# Designing a minibinder against ribonuclease VapC

The starting design is a helical minibinder of 92 residues, modelled against a helical surface of the bacterial ribonuclease VapC. All structures and binding effects described here are inferred by computation, not observed in experiments.

Target sequence: MIFDTDVLIWTFRGSRKAAACIEGSEDRSISVISLMELLQGARDGRDARLIKDFLRSFGFRTVPLTENIGHRAVIYMEQHALRSGLRVADALIAATAVENVQPLLSGDSRHFRTIAGLDLIAFKS

Starting design: MVEKIIDFFSKAAGESEIMNFIVNYLKEKFPNKKLRKKFEKELKEFLKKADDPESLRDFFKKFSKENGIPDMGSILLDEPILKEFFDFLKSQ

Predicted starting complex, target first:
């Protein structure tokens, strides 16, 4: 299962529902885009270290970007950016899930619902 | 003992969201009476022989692996906290 960035953020902010989703998963992954978003949001070097330590300790696999992920993300931007406001990060995260044949768990699922072939699991905090 | 350890990390966490998440995670896991007793027994035996704060990292890593739980020591025991926690444990 690929976890969208917001699920991790809600976990850090004390959401029991988000934490339960992580604990209930046996196969935990994030896109490298989500790792970058978490690091961009870090308040200081200690937060950045704690983010990385959390991911390692909870057994998250970070899925790298590939050529096929990049190609698919461009297609998603062509189809959805103007219509639904799909952001670059969302396109890359969705493309990662589709190329890896894994469901995407997201709490902000509105942008993802229109993407054909995405196995989207909506999370409500 | 576990309550005192949790209290130590609650104070050390301050406003850190990730540290407070881990502290709350521990509060929820250590009502497990079997796991708690095992942890306290093994920690006591470790502390009788421990001379080096860095060995605490190895203790927590091994305990976590043997019991199928996340390695919380890698999150909780940054360099400033590691020595303080070791000294705290030795004073108990």
């Amino acid at each position: 299962m690929i976890f969208d960035t917001d699920v991790l953020i809600w976990t850090f902010r004390g959401s029991r529902k988000a934490a339960a989703c992580i604990e209930g998963s046996e196969d935990r992954s994030i896109s490298v885009i989500s790792l970058m978003e978490l690091l961009q949001g870090a308040r200081d070097g200690r937060d950045a270290r704690l983010i990385k330590d959390f991911l390692r300790s909870f057994g998250f696999r970070t899925v790298p970007l590939t050529e096929n992920i990049g190609h698919r993300a461009v297609i998603y931007m062509e189809q959805h950016a103007l219509r639904s406001g799909l952001r670059v990060a969302d396109a890359l995260i969705a493309a990662t899930a589709v190329e890896n044949v894994q469901p995407l768990l997201s709490g902000d699922s509105r942008h993802f619902r229109t993407i054909a072939g995405l196995d989207l699991i909506a999370f409500k905090s | 003992m576990v309550e005192k350890i949790i209290d130590f990390f609650s104070k050390a966490a301050g406003e850190s969201e990730i540290m407070n998440f881990i502290v709350n995670y521990l509060k929820e896991k250590f009502p497990n009476k079997k796991l708690r007793k095992k942890f306290e027994k093994e920690l006591k035996e470790f502390l009788k022989k421990a001379d080096d704060p860095e060995s605490l990292r190895d203790f927590f890593k091994k305990f976590s692996k043997e019991n199928g739980i996340p390695d919380m020591g890698s999150i909780l025991l940054d360099e400033p906290i590691l020595k303080e926690f070791f000294d705290f444990l030795k004073s108990q």

The binder's helix 2 lays Ile18, Met19, Phe21, Ile22 and Tyr25 against a largely hydrophobic target patch that includes Phe12, Leu50, Ile51, Phe54 and Phe58. A second stretch, from Pro70 through helix 5, meets the target's Asp53, Ser57 and Phe58. Around these contacts, the binder's Glu17, Glu28, Lys29 and Asp78 form salt bridges.

Each round mutates the parent sequence, meaning the best design so far, and is compared with it.

## Round 1: A12L + F21A

The binder's Ala12 only grazes target Arg46, while its Phe21 rests against Thr11, Ala19, Phe54 and Phe58. Predicted affinity decreases sharply, and the parent stays. The variant has no reliable placement on the target. Removing the ring plausibly leaves a hydrophobic cavity, although the larger residue at position 12 may contribute.

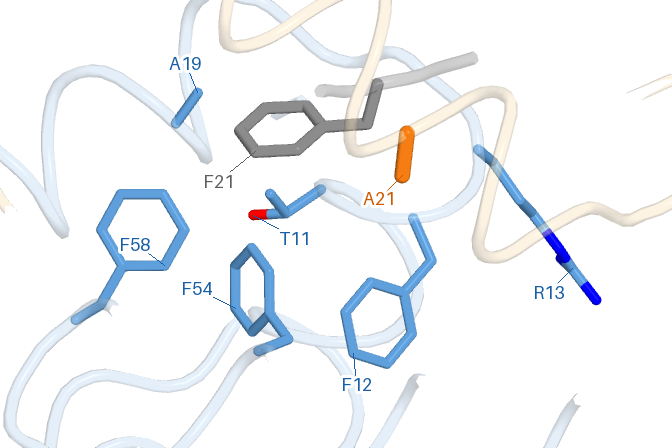
F21A near target Thr11, Phe54 and Phe58, with the old side chain in gray, the new one in orange and target residues in blue. Only one of the repeated predictions is pictured each time, with dashes for its possible hydrogen bonds; the text follows the consensus of the predictions, so the two can differ.

## Round 2: I18M + F21L

In helix 2, Ile18 touches the target's Phe12, Leu50 and Ile51, and Phe21 lies one turn along. The variant scores far below the parent and is dropped. Its binding mode is uncertain. Both replacements are hydrophobic, which suggests that shape also matters at one or both positions.

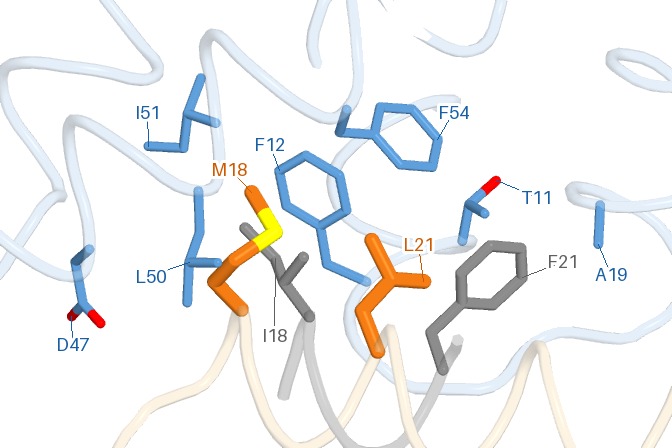
I18M + F21L among target Thr11, Phe12, Leu50, Ile51 and Phe54.

## Round 3: S16R + P70Y

Both are binder loop residues: Ser16 brushes target Leu50, and Pro70 leans on Phe58. This design is predicted to bind much more weakly and is discarded. No dependable complex emerges. Either bulky replacement could crowd the interface, and losing proline may loosen its loop.

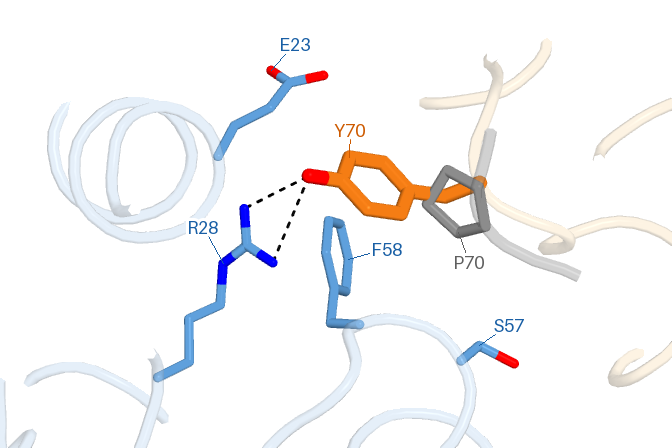
P70Y with target Glu23, Arg28, Ser57 and Phe58.

## Round 4: Y25F + D78E

Tyr25 in helix 2 contacts the target's Glu23 and Phe58, and the loop residue Asp78 pairs with Arg46 and Arg49. Predicted affinity decreases, so neither mutation is kept. The new contacts cannot be read with confidence. Losing a hydroxyl near Glu23 or lengthening the acidic side chain could each disturb a polar interaction.

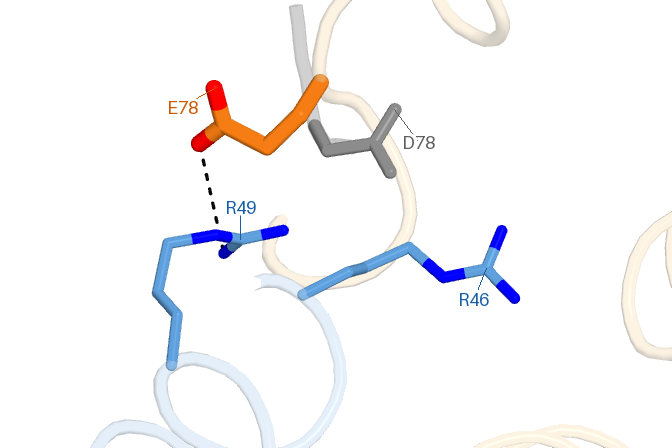
D78E beside target Arg46 and Arg49.

## Round 5: P70A + I75L

The binder's Pro70 sits on target Phe58, and Ile75 in helix 5 lies against Asp53 and Ser57. The pair scores below the parent, which is retained. The model gives no trustworthy arrangement. Alanine offers less surface and rigidity than proline, but this round cannot separate that from the change at position 75.

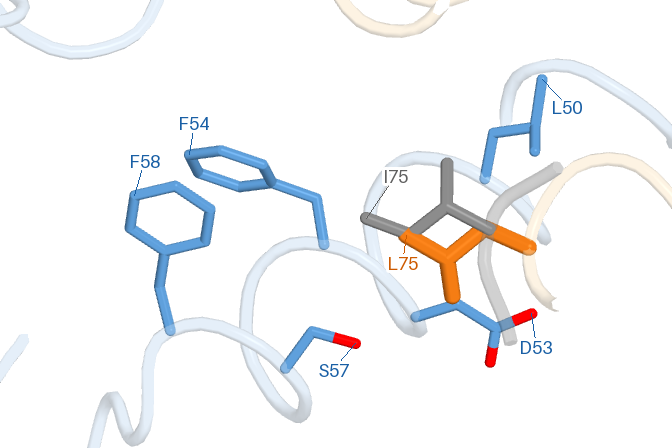
I75L near target Leu50, Asp53, Phe54, Ser57 and Phe58.

## Round 6: I18L + D78T

Ile18 nestles among the target's Phe12, Leu50 and Ile51, while Asp78 bridges to Arg46 and Arg49. Predicted affinity decreases steeply, and the variant is set aside. Its position on the target is unresolved. Leucine branches differently from isoleucine and threonine lacks a charge, so both packing and electrostatics may suffer.

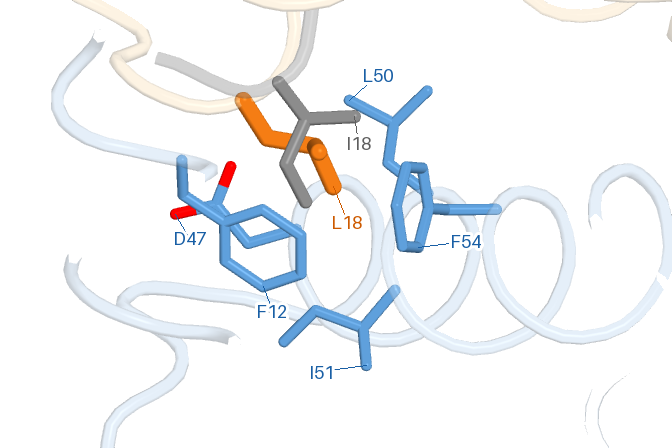
I18L among target Phe12, Leu50, Ile51 and Phe54.

## Round 7: S16T + I18F

The binder's Ser16 has only a glancing contact with target Leu50, whereas Ile18 fits against Phe12, Leu50 and Ile51. The result scores well below the parent and goes no further. There is no reliable structure to inspect. An aromatic ring may fit poorly in isoleucine's place, though threonine's effect is unknown.

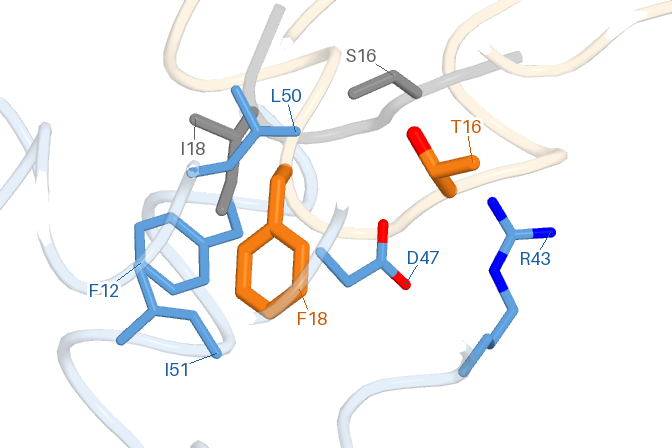
S16T + I18F near target Phe12, Asp47, Leu50 and Ile51.

## Round 8: E17D + I75M

Glu17 in helix 2 touches target Phe12 and forms a salt bridge with Arg13, and Ile75 meets Asp53 and Ser57. The variant is predicted to bind more weakly, leaving the parent in place. Its docking is uncertain. Aspartate keeps the charge but shortens the reach, and flexible methionine may pack less firmly than a branched side chain.

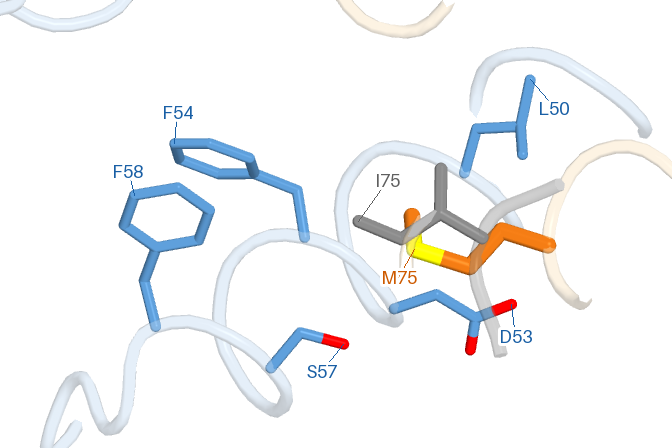
I75M near target Leu50, Asp53, Phe54 and Ser57.

## Round 9: E17H + D71K

The binder's Glu17 contacts target Phe12 and Arg13, and the backbone of its loop residue Asp71 hydrogen-bonds to Ser57. Predicted affinity decreases greatly, and both mutations are dropped. No convincing pose is found. Removing two acids and adding a lysine plausibly suits this arginine-rich surface poorly.

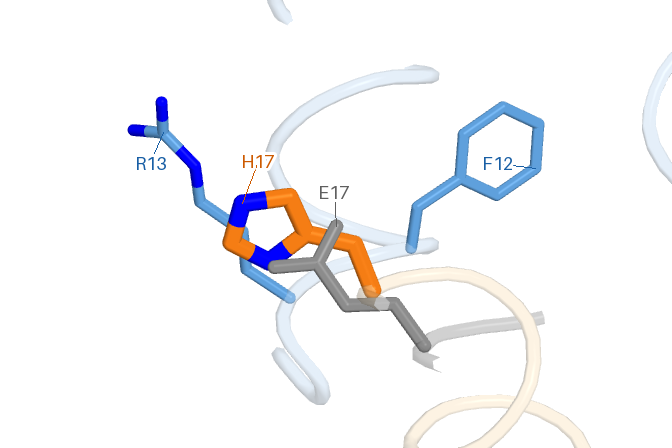
E17H beside target Phe12 and Arg13.

## Round 10: I22A + D58E

Ile22 in helix 2 touches target Phe58, while the binder's Asp58, in helix 4, makes no lasting contact. Predicted affinity increases, and this variant becomes the parent sequence.

Neither new residue holds a steady contact with the target. Binder Phe21 also loses its contact with Ala19, Tyr25 its contact with Phe58, and Ser74 its hydrogen bond to Ser57. These losses do not explain the gain. Alanine and glutamate both favor helices and might steady the fold, but neither is tested alone.

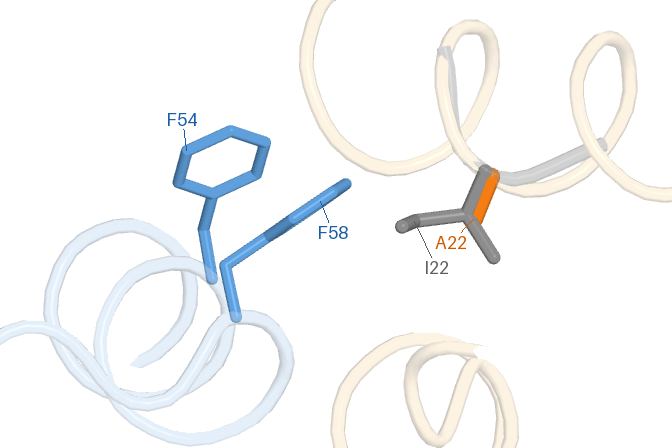
I22A near target Phe54 and Phe58.

## Round 11: E42D + I75L

Glu42 in helix 3 has no persistent target contact, and Ile75 now touches the target's Asp53, Phe54 and Ser57. Predicted affinity is essentially unchanged, so the parent stays. Asp42 remains out of contact, and Leu75 keeps Asp53 and Phe54 but lets go of Ser57. That residue instead gains packing from binder Pro70 and a hydrogen bond from Ser74, so the changes may offset each other.

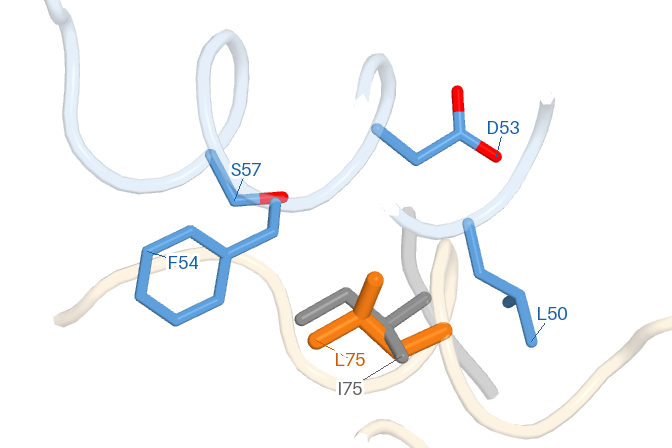
I75L with target Leu50, Asp53, Phe54 and Ser57.

## Round 12: E17K + E79R

In this parent, Glu17 rests on target Phe12, and the loop residue Glu79 has no stable contact. The variant scores below the parent and is not kept. Lys17 still reaches Phe12 but puts a positive charge close to target Arg13, while Arg79 stays out of contact. Repulsion is a likely contributor, though both mutations reverse a charge.

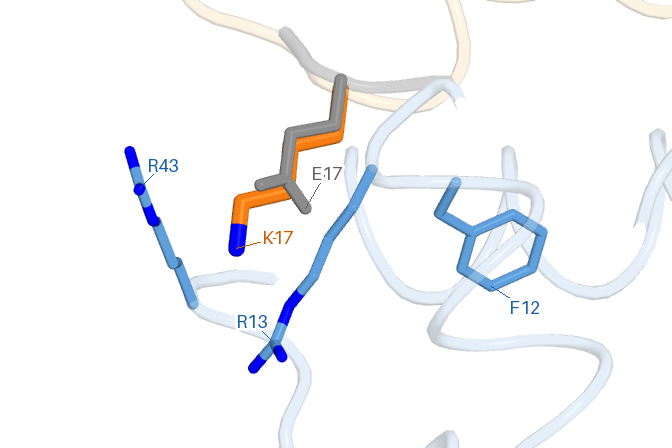
E17K near target Phe12, Arg13 and Arg43.

## Round 13: F9L + E42D

Neither Phe9 in helix 1 nor Glu42 in helix 3 steadily touches the target. The design is predicted to bind more tightly, and both mutations are carried forward. The new residues also stay off the interface, but binder Tyr25 regains its packing on target Phe58. The effect is probably indirect, perhaps through altered packing between the binder's helices.

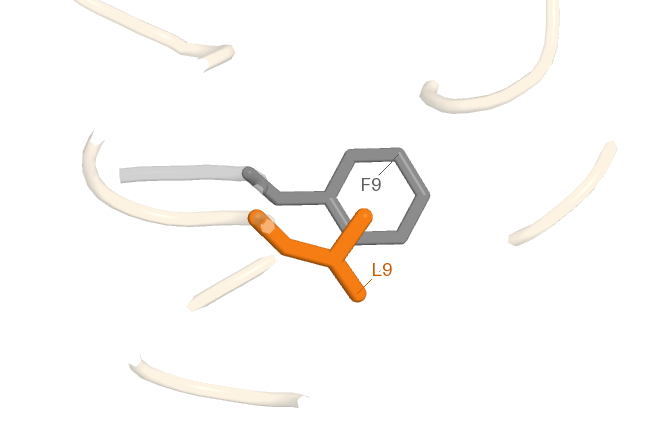
F9L, with no target residue close enough to be drawn.

## Round 14: D71E + D78E

The binder's Asp71 makes its backbone hydrogen bond to target Ser57, and Asp78 now only skims Arg49. Predicted affinity decreases markedly, and the parent is retained. Yet Glu71 keeps the hydrogen bond and Glu78 gains a salt bridge with Arg49, so the contacts leave the loss unexplained. Aspartate often stabilizes loops and helix ends, and glutamate may do so less well here.

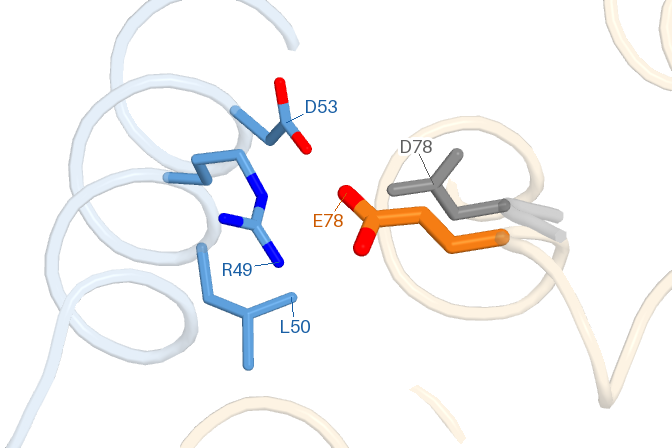
D78E beside target Arg49, Leu50 and Asp53.

## Round 15: I18V + D71G

Ile18 still lies against the target's Phe12, Leu50 and Ile51, with Asp71 bonded through its backbone to Ser57. This variant is predicted to bind far more weakly and is discarded. It cannot be placed with confidence. Valine may underfill the hydrophobic site, and glycine may make the loop too mobile.

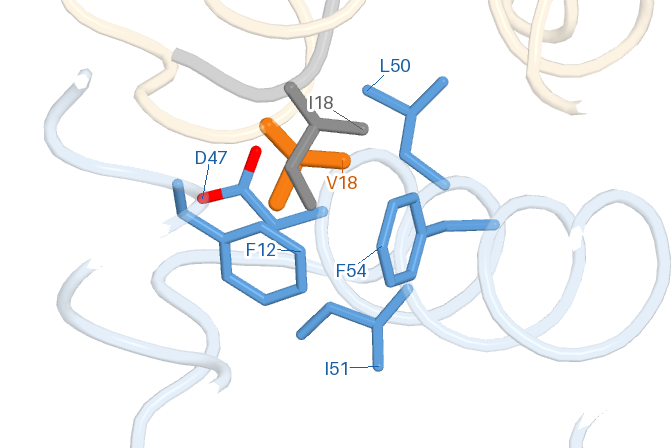
I18V among target Phe12, Leu50, Ile51 and Phe54.

## Round 16: P31K + I75L

Pro31 in helix 2 makes no regular target contact, while Ile75 touches the target's Asp53 and Phe54. The variant scores above the parent and replaces it.

Lys31 stays off the interface, and Leu75 keeps both contacts while also reaching Leu50. The added packing could help, as could replacing a proline in a helix. However, I75L appears without an overall gain in rounds 5 and 11, so any benefit may depend on the surrounding sequence, or the gain may come from P31K.

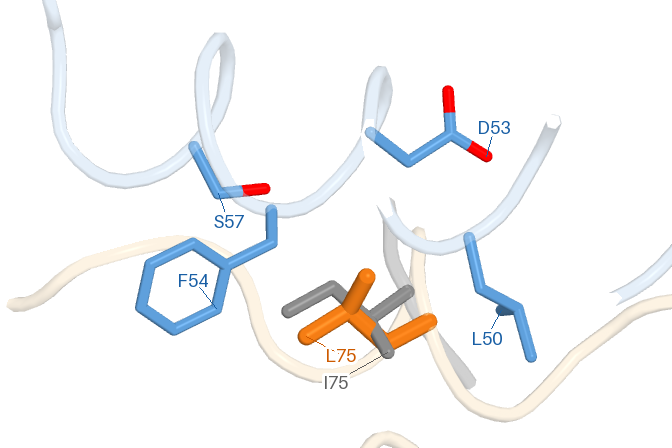
I75L against target Leu50, Asp53, Phe54 and Ser57.

## Round 17: F21D + P70D

The binder's Phe21 sits against target Thr11, Phe54 and Phe58, and Pro70 against Ser57 and Phe58. Predicted affinity decreases drastically, so the parent stands. No credible complex results. Burying carboxylates against aromatic rings is costly because they give up water without finding a partner, which is the probable problem here.

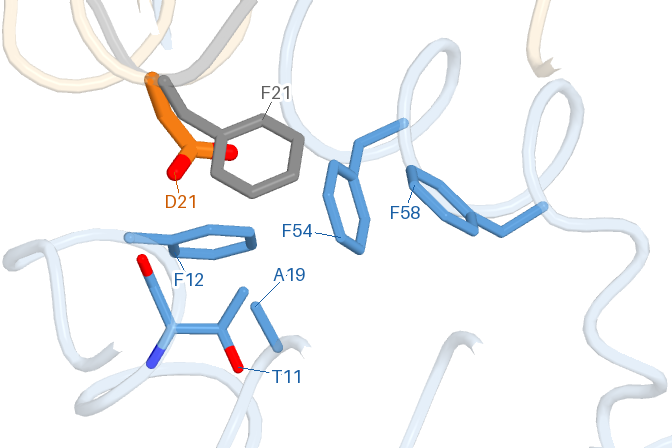
F21D, with the variant laid onto the earlier design's pose, near target Thr11, Phe54 and Phe58.

## The final design

The best design comes from round 16 and carries F9L + I22A + P31K + E42D + D58E + I75L. It is predicted to bind much more tightly than the starting design, with a confidently modelled interface. Of the new residues, only Leu75 steadily touches the target.

Final sequence: MVEKIIDFLSKAAGESEIMNFAVNYLKEKFKNKKLRKKFEKDLKEFLKKADDPESLREFFKKFSKENGIPDMGSLLLDEPILKEFFDFLKSQ

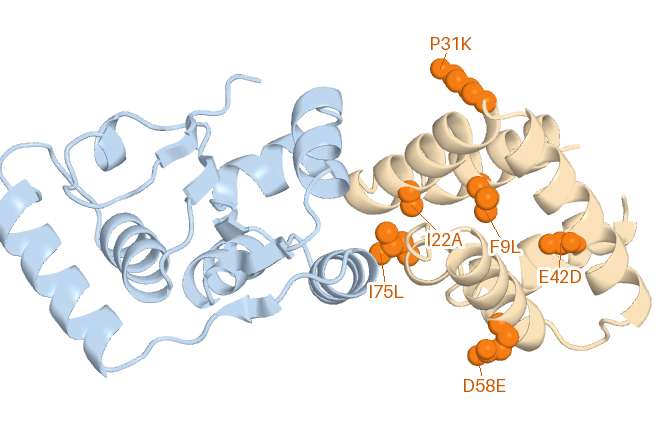
The final complex, with the target in pale blue, the binder in pale orange and side chains that differ from the start as orange spheres.

## What this target wants from a binder

The predictions favor close hydrophobic packing from helix 2: isoleucine at position 18 against target Phe12, Leu50 and Ile51, and phenylalanine at 21 against Thr11, Phe54 and Phe58. Every variant replacing either scores far below its parent, although each carries a second mutation. Binder Met19 adds packing on Leu50, while position 22 can be as small as alanine.

In the second contact region, the predictions favor keeping Pro70 and Met72 on target Phe58, with Ser74 and the backbone of Asp71 hydrogen-bonded to Ser57. Position 75 suits a branched aliphatic side chain, which in the final design is leucine against Leu50, Asp53 and Phe54.

At the rim, the best model has binder Glu17 on target Phe12, a hydrogen bond from Tyr25 to Glu23, and a salt bridge from Lys29 to the same glutamate. Asp78 is worth keeping despite having no steady final contact, since every variant replacing it scores below its parent.

The predictions argue against reshaping positions 18 and 21, putting charge into the aromatic patch, placing a positive residue near target Arg13, or replacing binder Pro70 and Asp71. Every improving round changes at least one residue outside the interface, so the fold supporting these contacts deserves attention too.